A leucine sits on the tail of a bacterial TrpR-like protein, a greasy side chain in a loop that ends in a run of charges. That loop and the helices nearby form the site for our binder, a nanobody.

The target: MAKTERKERSQALYETILKLKDLDECRKFFEDLCTPTELQSMEQRFDVAVYLQQGLVYLDILEKTGASSATISRVRRSMLEGGAGGVVRDIIIREGLDKKD

The starting nanobody: QVQLVETGGGLVQAGGSLRLSCAASGSTYSLLGMGWFRQAPGKEREFVATIALYYGNTYYADSVKGRFTISRDNGKNMVYLQMHSLKPEDTAIYYCAASSRFRLRSAEEANYWGQGTQVTVSS

Computed backbone of the complex, before any changes:
């Protein structure tokens, strides 16, 4: 098989995301670009990230989100080890979603 | 575009209990935080309790912790404040508030307000 060449990552998408004005526009923007399944997967991974940050165990996270243990493990690894993974964790903490009063 | 309606206020003896309800209608899909503030005569409106609607995180003022419980229905259109061990100092107009923020802790963060419901605690 021929080697797959890497393409330089586009910046245009991320610069356009920075121009979104509010939640309604943001939701519609992603609905325009993504299939429902793609959105559900991203939303599930974010929910998993929130529940991991709250300290829930994998069984509880599965019950709340339907995510597989493989998905939960991948989200955990991304939040701890990835170069960009800390951003999601930092935002979750900044917004207070990691706390239960 | 969002309307908030409080019910459940009234007169109660010290040590008693009340349950406040807030119904949200209109374009409610954009709401992320919802809850209660209160204003006693001559005082500024103060934070009481709020809930992050989707994830269920709750936040309480120190003065009400252990006595008040905020909760929501599964549809995220109703929020309740269960008040126990009421004190005369809890006397105030209680306002439902809603926000596009998960953690709604100050009046400046609220996007929508209800009309208020009076709670009076007699000694």
């Amino acid at each position: 098989m021929a080697k797959t060449e890497r393409k330089e990552r586009s910046q245009a998408l991320y610069e356009t995301i920075l121009k979104l004005k509010d939640l309604d526009e943001c939701r519609k923007f992603f609905e325009d670009l993504c299939t429902p399944t793609e959105l559900q997967s991203m939303e599930q991974r974010f929910d998993v990230a929130v529940y991991l940050q709250q300290g829930l165990v994998y069984l509880d996270i599965l019950e709340k989100t339907g995510a597989s243990s493989a998905t939960i493990s991948r989200v955990r690894r991304s939040m701890l080890e990835g170069g960009a993974g800390g951003v999601v964790r930092d935002i979750i903490i900044r917004e207070g979603l990691d706390k239960k009063d | 575009q969002v309307q908030l309606v409080e019910t459940g206020g009234g007169l109660v003896q010290a040590g008693g209990s009340l349950r406040l309800s807030c119904a949200a209608s209109g374009s409610t899909y954009s709401l992320l935080g919802m809850g209660w503030f209160r204003q006693a005569p001559g005082k500024e409106r103060e934070f009481v309790a709020t809930i992050a609607l989707y994830y269920g995180n709750t936040y309480y003022a120190d003065s009400v912790k252990g006595r008040f419980t905020i909760s929501r229905d599964n549809g995220k259109n109703m929020v309740y404040l269960q008040m126990h061990s009421l004190k005369p100092e809890d006397t105030a107009i209680y306002y439902c508030a809603a926000s596009s923020r998960f953690r709604l802790r100050s009046a400046e963060e609220a996007n929508y307000w209800g009309q208020g419901t009076q709670v009076t605690v007699s000694s």

Every structure here, like every gain, loss or tie, is a computational estimate, and none has been measured. Numbering runs sequentially along each chain.

The leucine is the target's Leu97. In the starting model, the nanobody's CDR2 loop lies against it and reaches the helix carrying the target's Asp47, while CDR3 meets the leucine too and CDR1 touches the target's Asp24. Each candidate changes the working design, meaning the best nanobody so far, and is compared with it.

## Glutamate at 55

Problem: Tyr55 in CDR2 packs against the target's Phe46, Asp47, Val50, Tyr51 and Leu97, and hydrogen-bonds to Asp47. Does changing tyrosine 55 to glutamate make a weaker or stronger partner?

Solution: Weaker, the prediction says, and no reliable pose emerges. Glutamate probably suffers both from losing the ring and from bringing negative charge near the target's Asp47.

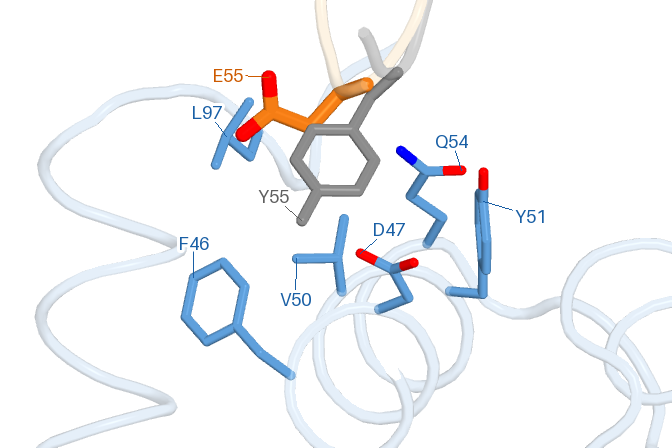
Tyrosine 55 (old side chain, gray) to glutamate (new, orange), laid onto the earlier pose, with target residues including Asp47 and Leu97 in blue. Dashes in these pictures mark polar contacts in a single prediction; a bond that most other predictions lack is treated as absent in the text.

## Proline at 58

Problem: Thr58 in CDR2 shares a backbone hydrogen bond with the target's Asp101. Would you expect threonine 58 to proline to loosen the hold?

Solution: No, the modelled hold tightens, and Pro58 joins the working design. The backbone bond survives, and the ring packs against the target's Lys100. Proline's rigidity may also steady this stretch.

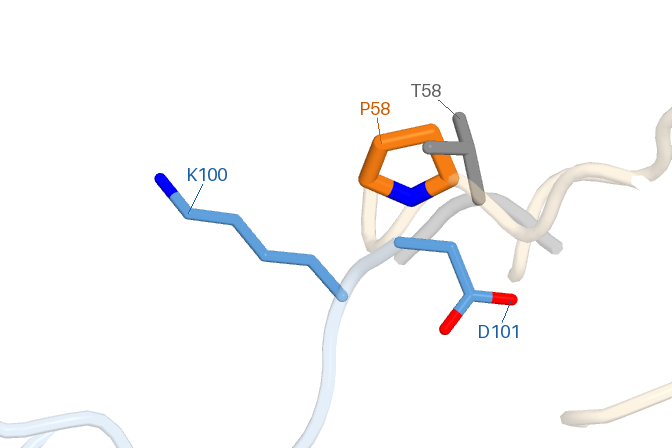
Threonine 58 to proline, beside the target's Lys100 and Asp101.

## Leucine at 29, isoleucine at 102

Problem: Tyr29 in CDR1 now packs against and hydrogen-bonds to the target's Arg27, while Phe102 in CDR3 rests on the target's Leu97. Could tyrosine 29 to leucine, with phenylalanine 102 to isoleucine, weaken the interaction?

Solution: Yes, it likely does, and the model cannot place the binder with confidence. Two aromatic rings go at once, so neither change can be singled out.

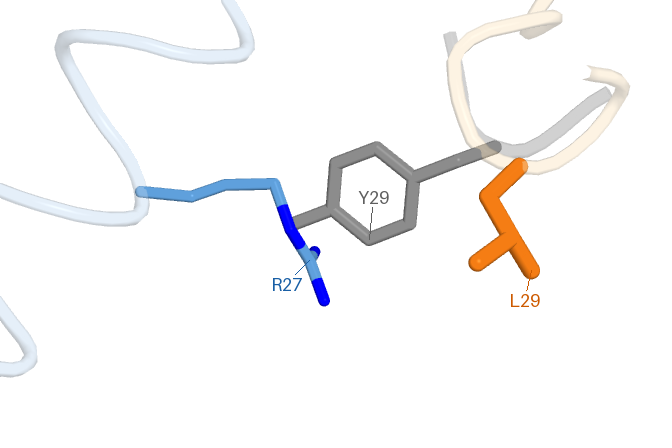
Tyrosine 29 to leucine, beside the target's Arg27.

## Leucine at 102

Problem: Phe102 leans on the target's Leu97. Good or bad for binding: phenylalanine 102 to leucine, by itself?

Solution: Bad, as computed, with no dependable pose. In this design, the smaller side chain may cover the target's leucine too poorly.

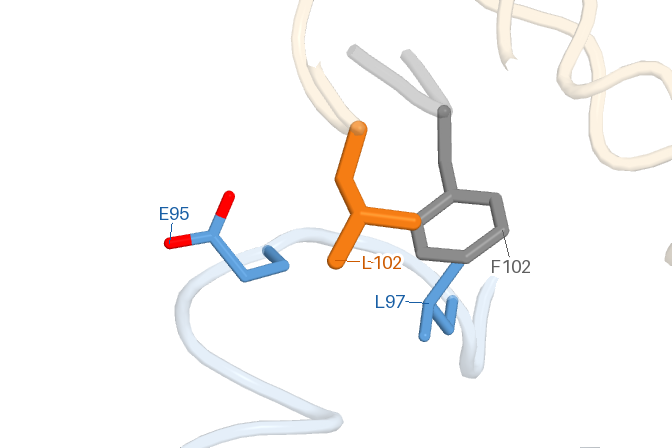
Phenylalanine 102 to leucine, near the target's Glu95 and Leu97.

## Positions 29, 59 and 102

Problem: Tyr29 and Phe102 meet the target's Arg27 and Leu97 respectively. Tyr59 in CDR2 hydrogen-bonds to the target's Gly96 backbone and packs against its Asp101. Should we avoid combining tyrosine 29 to tryptophan, tyrosine 59 to methionine and phenylalanine 102 to valine?

Solution: Yes, predicted binding drops sharply and the pose becomes uncertain. Methionine cannot reproduce tyrosine's hydroxyl bond, but any of the three changes could be responsible.

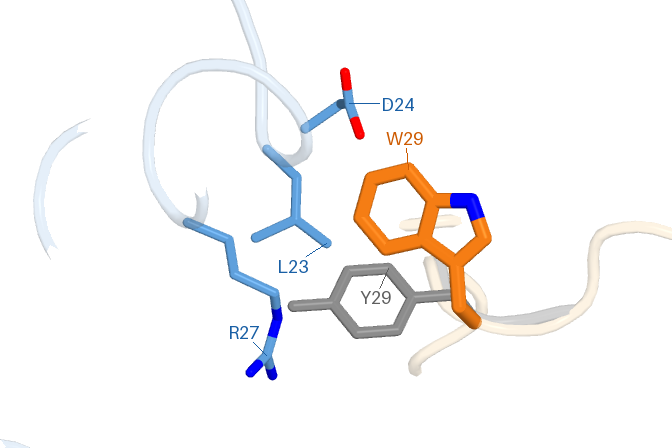
Tyrosine 29 to tryptophan, laid onto the earlier pose near the target's Leu23, Asp24 and Arg27.

## Tyrosine at 102

Problem: Phe102 still packs against the target's Leu97. Does phenylalanine 102 to tyrosine give a weaker or stronger partner?

Solution: Apparently neither, by the model's estimate, so Phe102 stays. Tyrosine makes the same contact, suggesting that the ring does the job and the hydroxyl adds little.

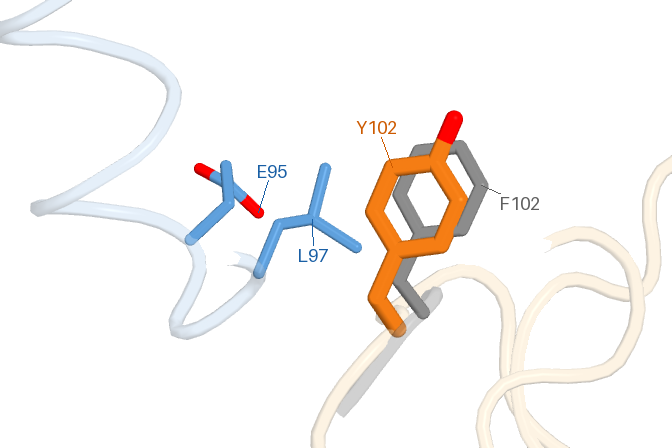
Phenylalanine 102 to tyrosine, near the target's Glu95 and Leu97.

## Tryptophan at 55, tyrosine at 58

Problem: Tyr55 lies between the target's Asp47 helix and Leu97, and Pro58 meets its Lys100 and Asp101. Would you expect tyrosine 55 to tryptophan, plus proline 58 to tyrosine, to loosen the hold?

Solution: Yes, the predicted hold loosens greatly, leaving no trustworthy pose. Tryptophan may be too bulky, though giving up the helpful proline could matter too.

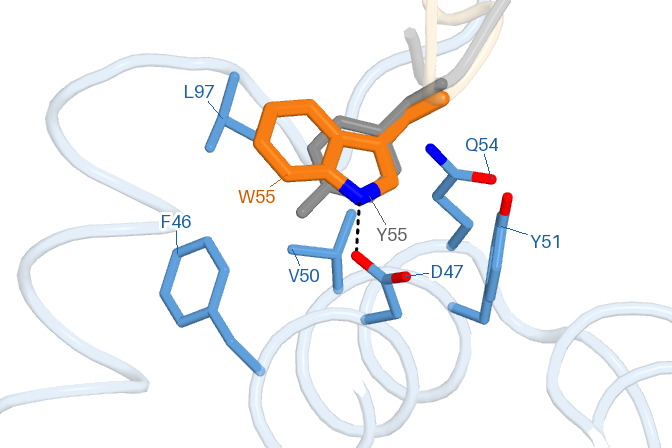
Tyrosine 55 to tryptophan, among the target's Phe46, Asp47, Val50, Tyr51 and Leu97.

## Positions 29, 30 and 52

Problem: Tyr29 engages the target's Arg27. Ser30 in CDR1 grazes the target's Leu23, and Ala52 in CDR2 grazes its Leu97. Could tyrosine 29 to glycine, serine 30 to leucine and alanine 52 to leucine weaken the interaction?

Solution: Yes, the model expects so, and settles on no clear pose. The lost ring or crowding by either leucine might explain it.

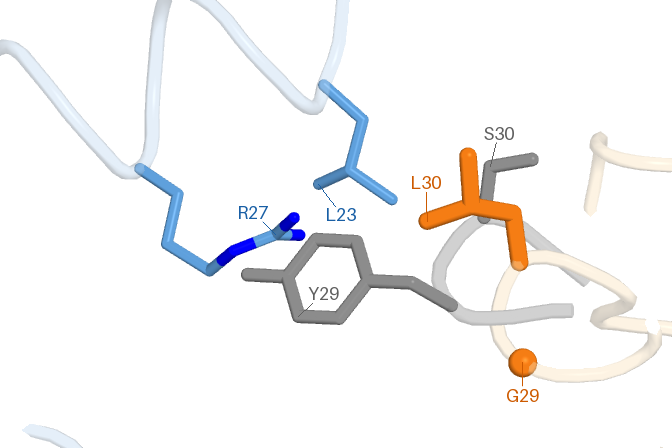
Tyrosine 29 to glycine and serine 30 to leucine, near the target's Leu23 and Arg27.

## Threonine at 30, valine at 55

Problem: Ser30 only brushes the target's Leu23, whereas Tyr55 packs broadly and bonds to the target's Asp47. Good or bad for binding: serine 30 to threonine with tyrosine 55 to valine?

Solution: Very bad, in the prediction, and the binder's placement is unresolved. Valine, much shorter than tyrosine, is the natural suspect, but this pair cannot prove it.

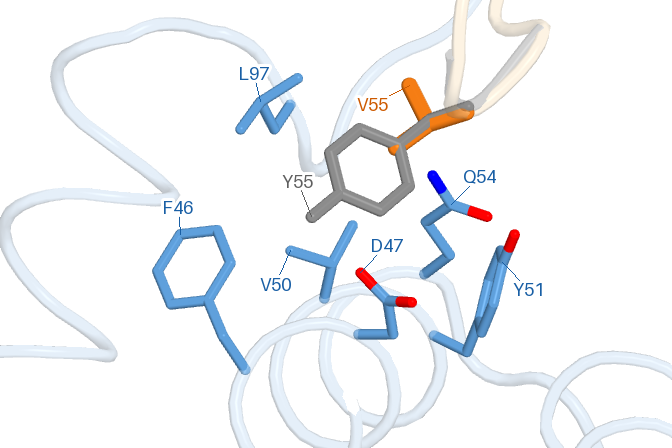
Tyrosine 55 to valine, laid onto the earlier pose near the target's Asp47, Val50 and Leu97.

## Phenylalanine at 103

Problem: Arg103 in CDR3 makes only glancing contact with the target's Glu95 and Gly96. Should arginine 103 to phenylalanine be avoided?

Solution: No, it boosts predicted binding, and Phe103 enters the working design. The ring packs against the target's Gly96 and Leu97, although Pro58 loses touch with the target's Lys100. Glycine leaves its backbone exposed, and a flat ring probably suits that surface and the adjoining leucine better than a flexible, charged chain.

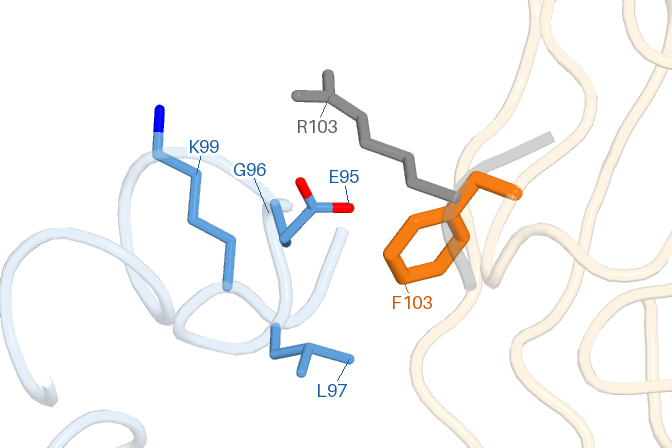
Arginine 103 to phenylalanine, beside the target's Glu95, Gly96, Leu97 and Lys99.

## Positions 54, 55 and 103

Problem: Tyr54 in CDR2 and Tyr55 both pack against and hydrogen-bond to the target's Asp47, while Phe103 covers its Gly96 and Leu97. With tyrosine 54 to glycine, tyrosine 55 to valine and phenylalanine 103 to leucine, is the nanobody a weaker or stronger partner?

Solution: Much weaker, it appears, with no credible modelled pose. Both hydroxyls facing the aspartate vanish along with three rings, so the blame cannot be divided.

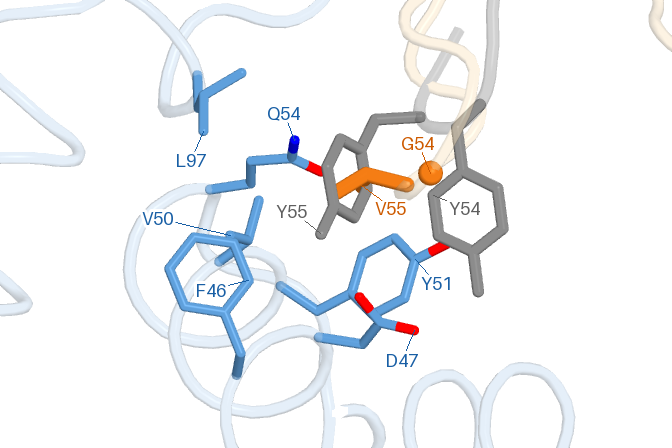
Tyrosine 55 to valine and tyrosine 54 to glycine, near the target's Asp47, Tyr51 and Leu97.

## Positions 29, 55 and 103

Problem: Tyr29 now only skims the target's Asp24 and Arg27. Tyr55 still bonds to the target's Asp47, and Phe103 rests on its Gly96 and Leu97. Would you expect tyrosine 29 to serine, tyrosine 55 to phenylalanine and phenylalanine 103 to arginine to loosen the hold?

Solution: Yes, the computed hold loosens dramatically, and no firm pose remains. Phenylalanine lacks the hydroxyl for the aspartate, but the candidate also undoes the gain at 103, so the hydroxyl's worth stays unsettled.

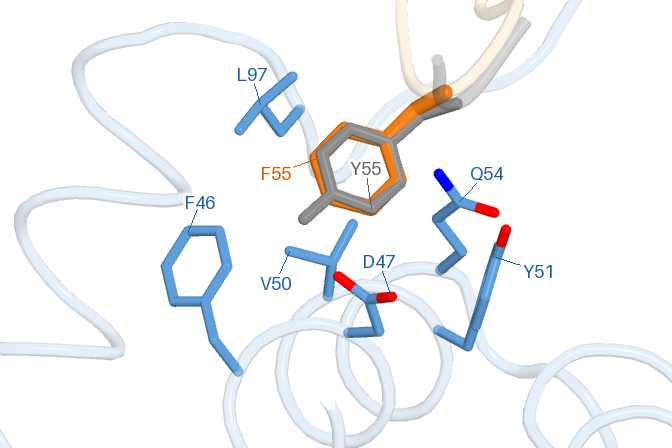
Tyrosine 55 to phenylalanine, among the target's Phe46, Asp47, Val50, Tyr51 and Leu97.

## Leucine at 102, beside Phe103

Problem: Phe102 now shares the target's Leu97 with Phe103. Could phenylalanine 102 to leucine weaken the interaction in this setting?

Solution: Unlikely; predicted binding stays similar, and Phe102 is kept. Leu102 hardly reaches the target's Leu97, and the pose shifts. Tyr55 gains a backbone hydrogen bond to the target's Gln54, and Pro58 packs against its Lys99 and Lys100. Meanwhile, Leu32 leaves the target's Leu23, and Asn57 and Tyr59 lose bonds to the target's backbone at Leu97 and Gly96 respectively. The same change hurt earlier, so Phe103 may be making up for the missing ring.

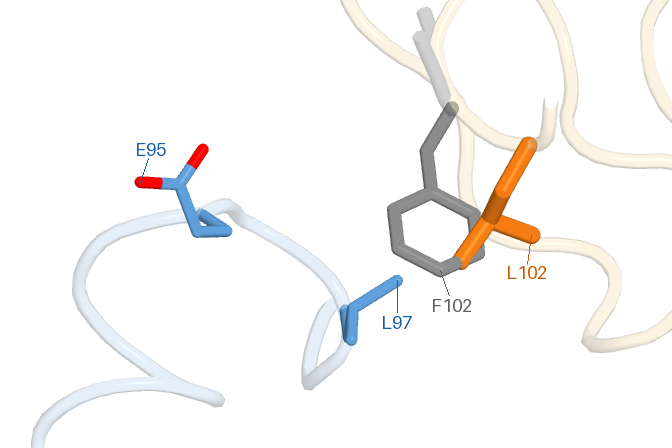
Phenylalanine 102 to leucine, near the target's Glu95 and Leu97.

## Leucine at 55

Problem: Tyr55 touches the target's Phe46, Val50, Tyr51 and Leu97 while bonding to its Asp47. Good or bad for binding: tyrosine 55 to leucine alone?

Solution: Very bad, the calculation indicates, with no convincing pose. Being hydrophobic is apparently not enough. Taken with glutamate, this suggests a spot suited to tyrosine's combination of flat ring and hydrogen-bond donor.

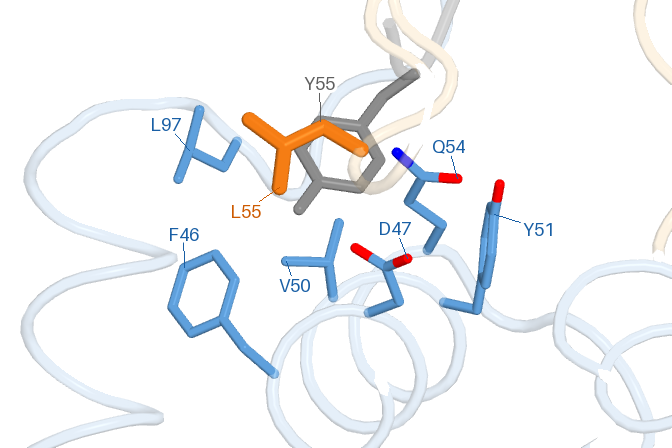
Tyrosine 55 to leucine, among the target's Phe46, Asp47, Val50, Tyr51 and Leu97.

## Arginine at 30

Problem: Ser30 lightly touches the target's Leu23. Should serine 30 to arginine be avoided?

Solution: Yes, predicted binding drops. Arg30 forms a salt bridge with the target's Asp24, so the contacts do not explain the loss. A plausible charge pair is no guarantee of a better design.

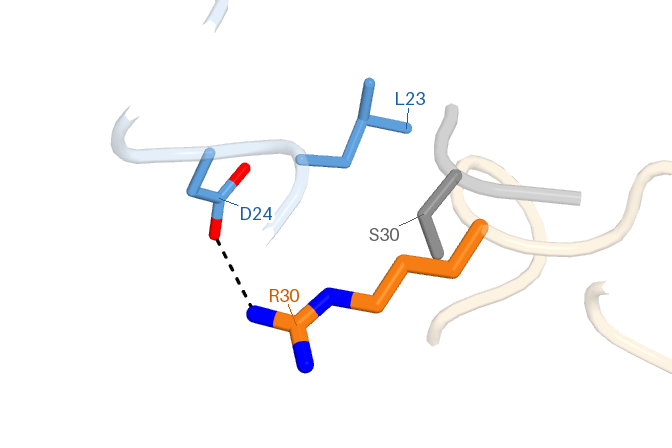
Serine 30 to arginine, beside the target's Leu23 and Asp24.

## Arginine at 54, isoleucine at 104

Problem: Tyr54 packs against and hydrogen-bonds to the target's Asp47, while Leu104 in CDR3 has no lasting target contact. Does tyrosine 54 to arginine, with leucine 104 to isoleucine, make a weaker or stronger partner?

Solution: Stronger, the model suggests, and both changes are carried forward. Arg54 forms a salt bridge with the target's Asp47, Ile104 stays clear of the target, and Pro58 regains the target's Lys100. The charge pair is a reasonable explanation, though neither change is tested alone.

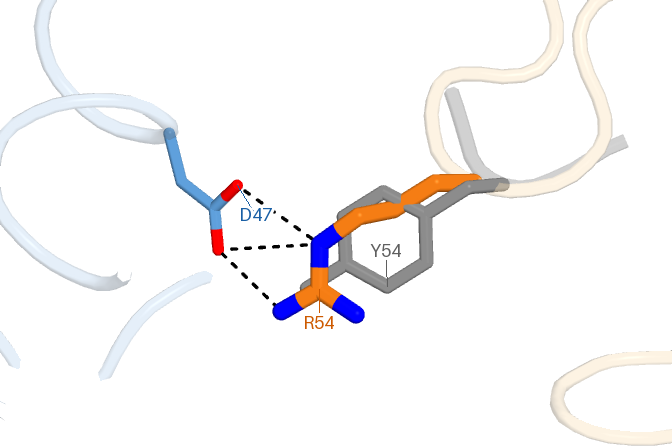
Tyrosine 54 to arginine, beside the target's Asp47.

## Isoleucine at 31

Problem: Leu31 in CDR1 makes no consistent contact with the target. Would you expect leucine 31 to isoleucine to loosen the hold?

Solution: No, the computed hold is about the same, and the working design stands. Ile31 is also out of contact, and Tyr59's loss of packing against the target's Lys99 seems to cost little.

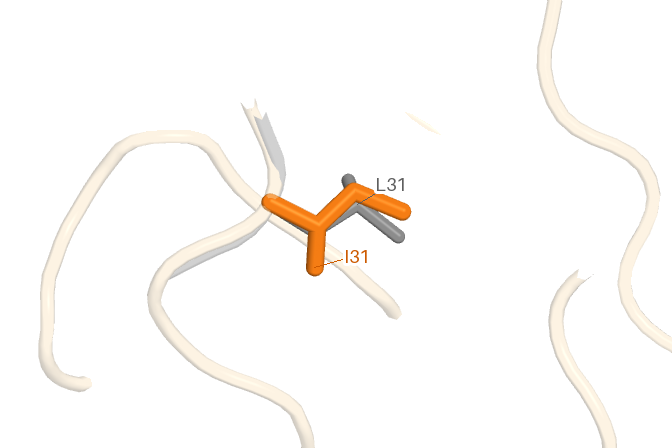
Leucine 31 to isoleucine, with no target residue close enough to draw.

## Threonine at 106

Problem: Ser106 in CDR3 has no regular contact with the target either. Could serine 106 to threonine weaken the interaction?

Solution: Unlikely; the estimate stays similar, and Ser106 remains. Threonine's extra methyl group presumably finds nothing on the target to touch.

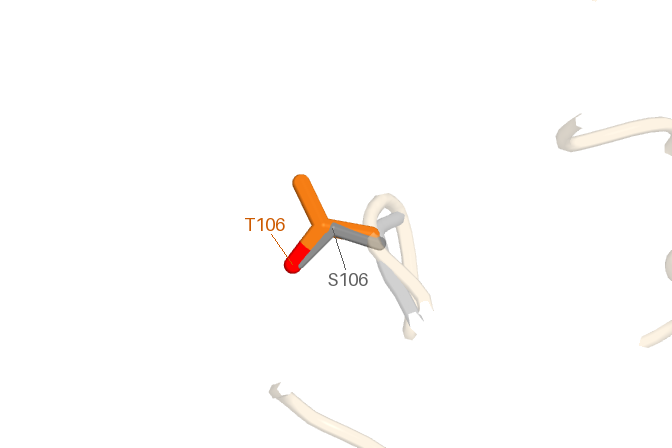
Serine 106 to threonine, with no target residue near enough to show.

## Positions 31, 32 and 34

Problem: In CDR1, Leu32 packs against the target's Leu23, while Leu31 and Met34 make no stable target contact. Good or bad for binding: leucine 31 to isoleucine, leucine 32 to isoleucine and methionine 34 to serine?

Solution: Good, according to the prediction, and all three are kept. Ile32 only brushes the target's Leu23, and Ile31 and Ser34 stay out of contact, but Ser100 in CDR3 now packs against that leucine. The loops may have resettled. Ile31 alone was neutral, so the gain probably needs at least one of the other changes.

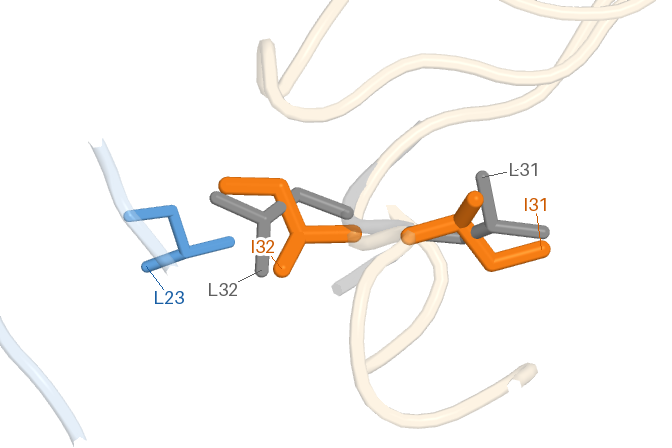
Leucine 32 to isoleucine and leucine 31 to isoleucine, with the target's Leu23.

## What this target wants

That candidate is the best overall, carrying Ile31, Ile32, Ser34, Arg54, Pro58, Phe103 and Ile104. Its predicted binding is far better than the starting nanobody's, although the modelled interface is only moderately confident.

The final design: QVQLVETGGGLVQAGGSLRLSCAASGSTYSIIGSGWFRQAPGKEREFVATIALRYGNPYYADSVKGRFTISRDNGKNMVYLQMHSLKPEDTAIYYCAASSRFFIRSAEEANYWGQGTQVTVSS

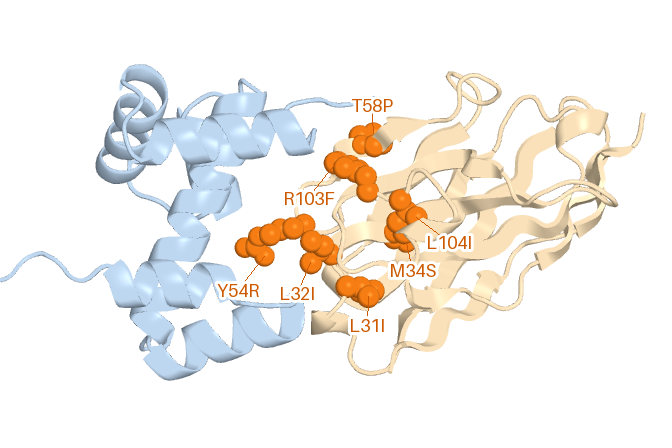
The final complex, with the target pale blue, the binder pale orange and side chains that differ from the start as orange spheres.

The predictions favor a binder built around CDR2. Position 55 wants tyrosine, its ring among the target's hydrophobic side chains and its hydroxyl available to the target's Asp47. Arginine at 54 pairs with the same aspartate, though its gain comes together with Ile104.

Along the target's tail, the models favor proline at 58, with Asn57 and Tyr59 hydrogen-bonding to the target's backbone and Tyr60 against its Asp101. Asn57 also bonds to the target's Gln54. In CDR3, they favor rings over the target's Leu97: phenylalanine at 103 and an aromatic at 102, where leucine is tolerated only with Phe103 present. Tyr29 and Ser100 add packing against the target's Arg27 and Leu23, with their separate contributions untested.

The predictions argue against replacing Tyr55, stripping several aromatic contacts at once, or putting arginine at 30. They also show little return from lone conservative changes at 31 and 106, which lie away from the target.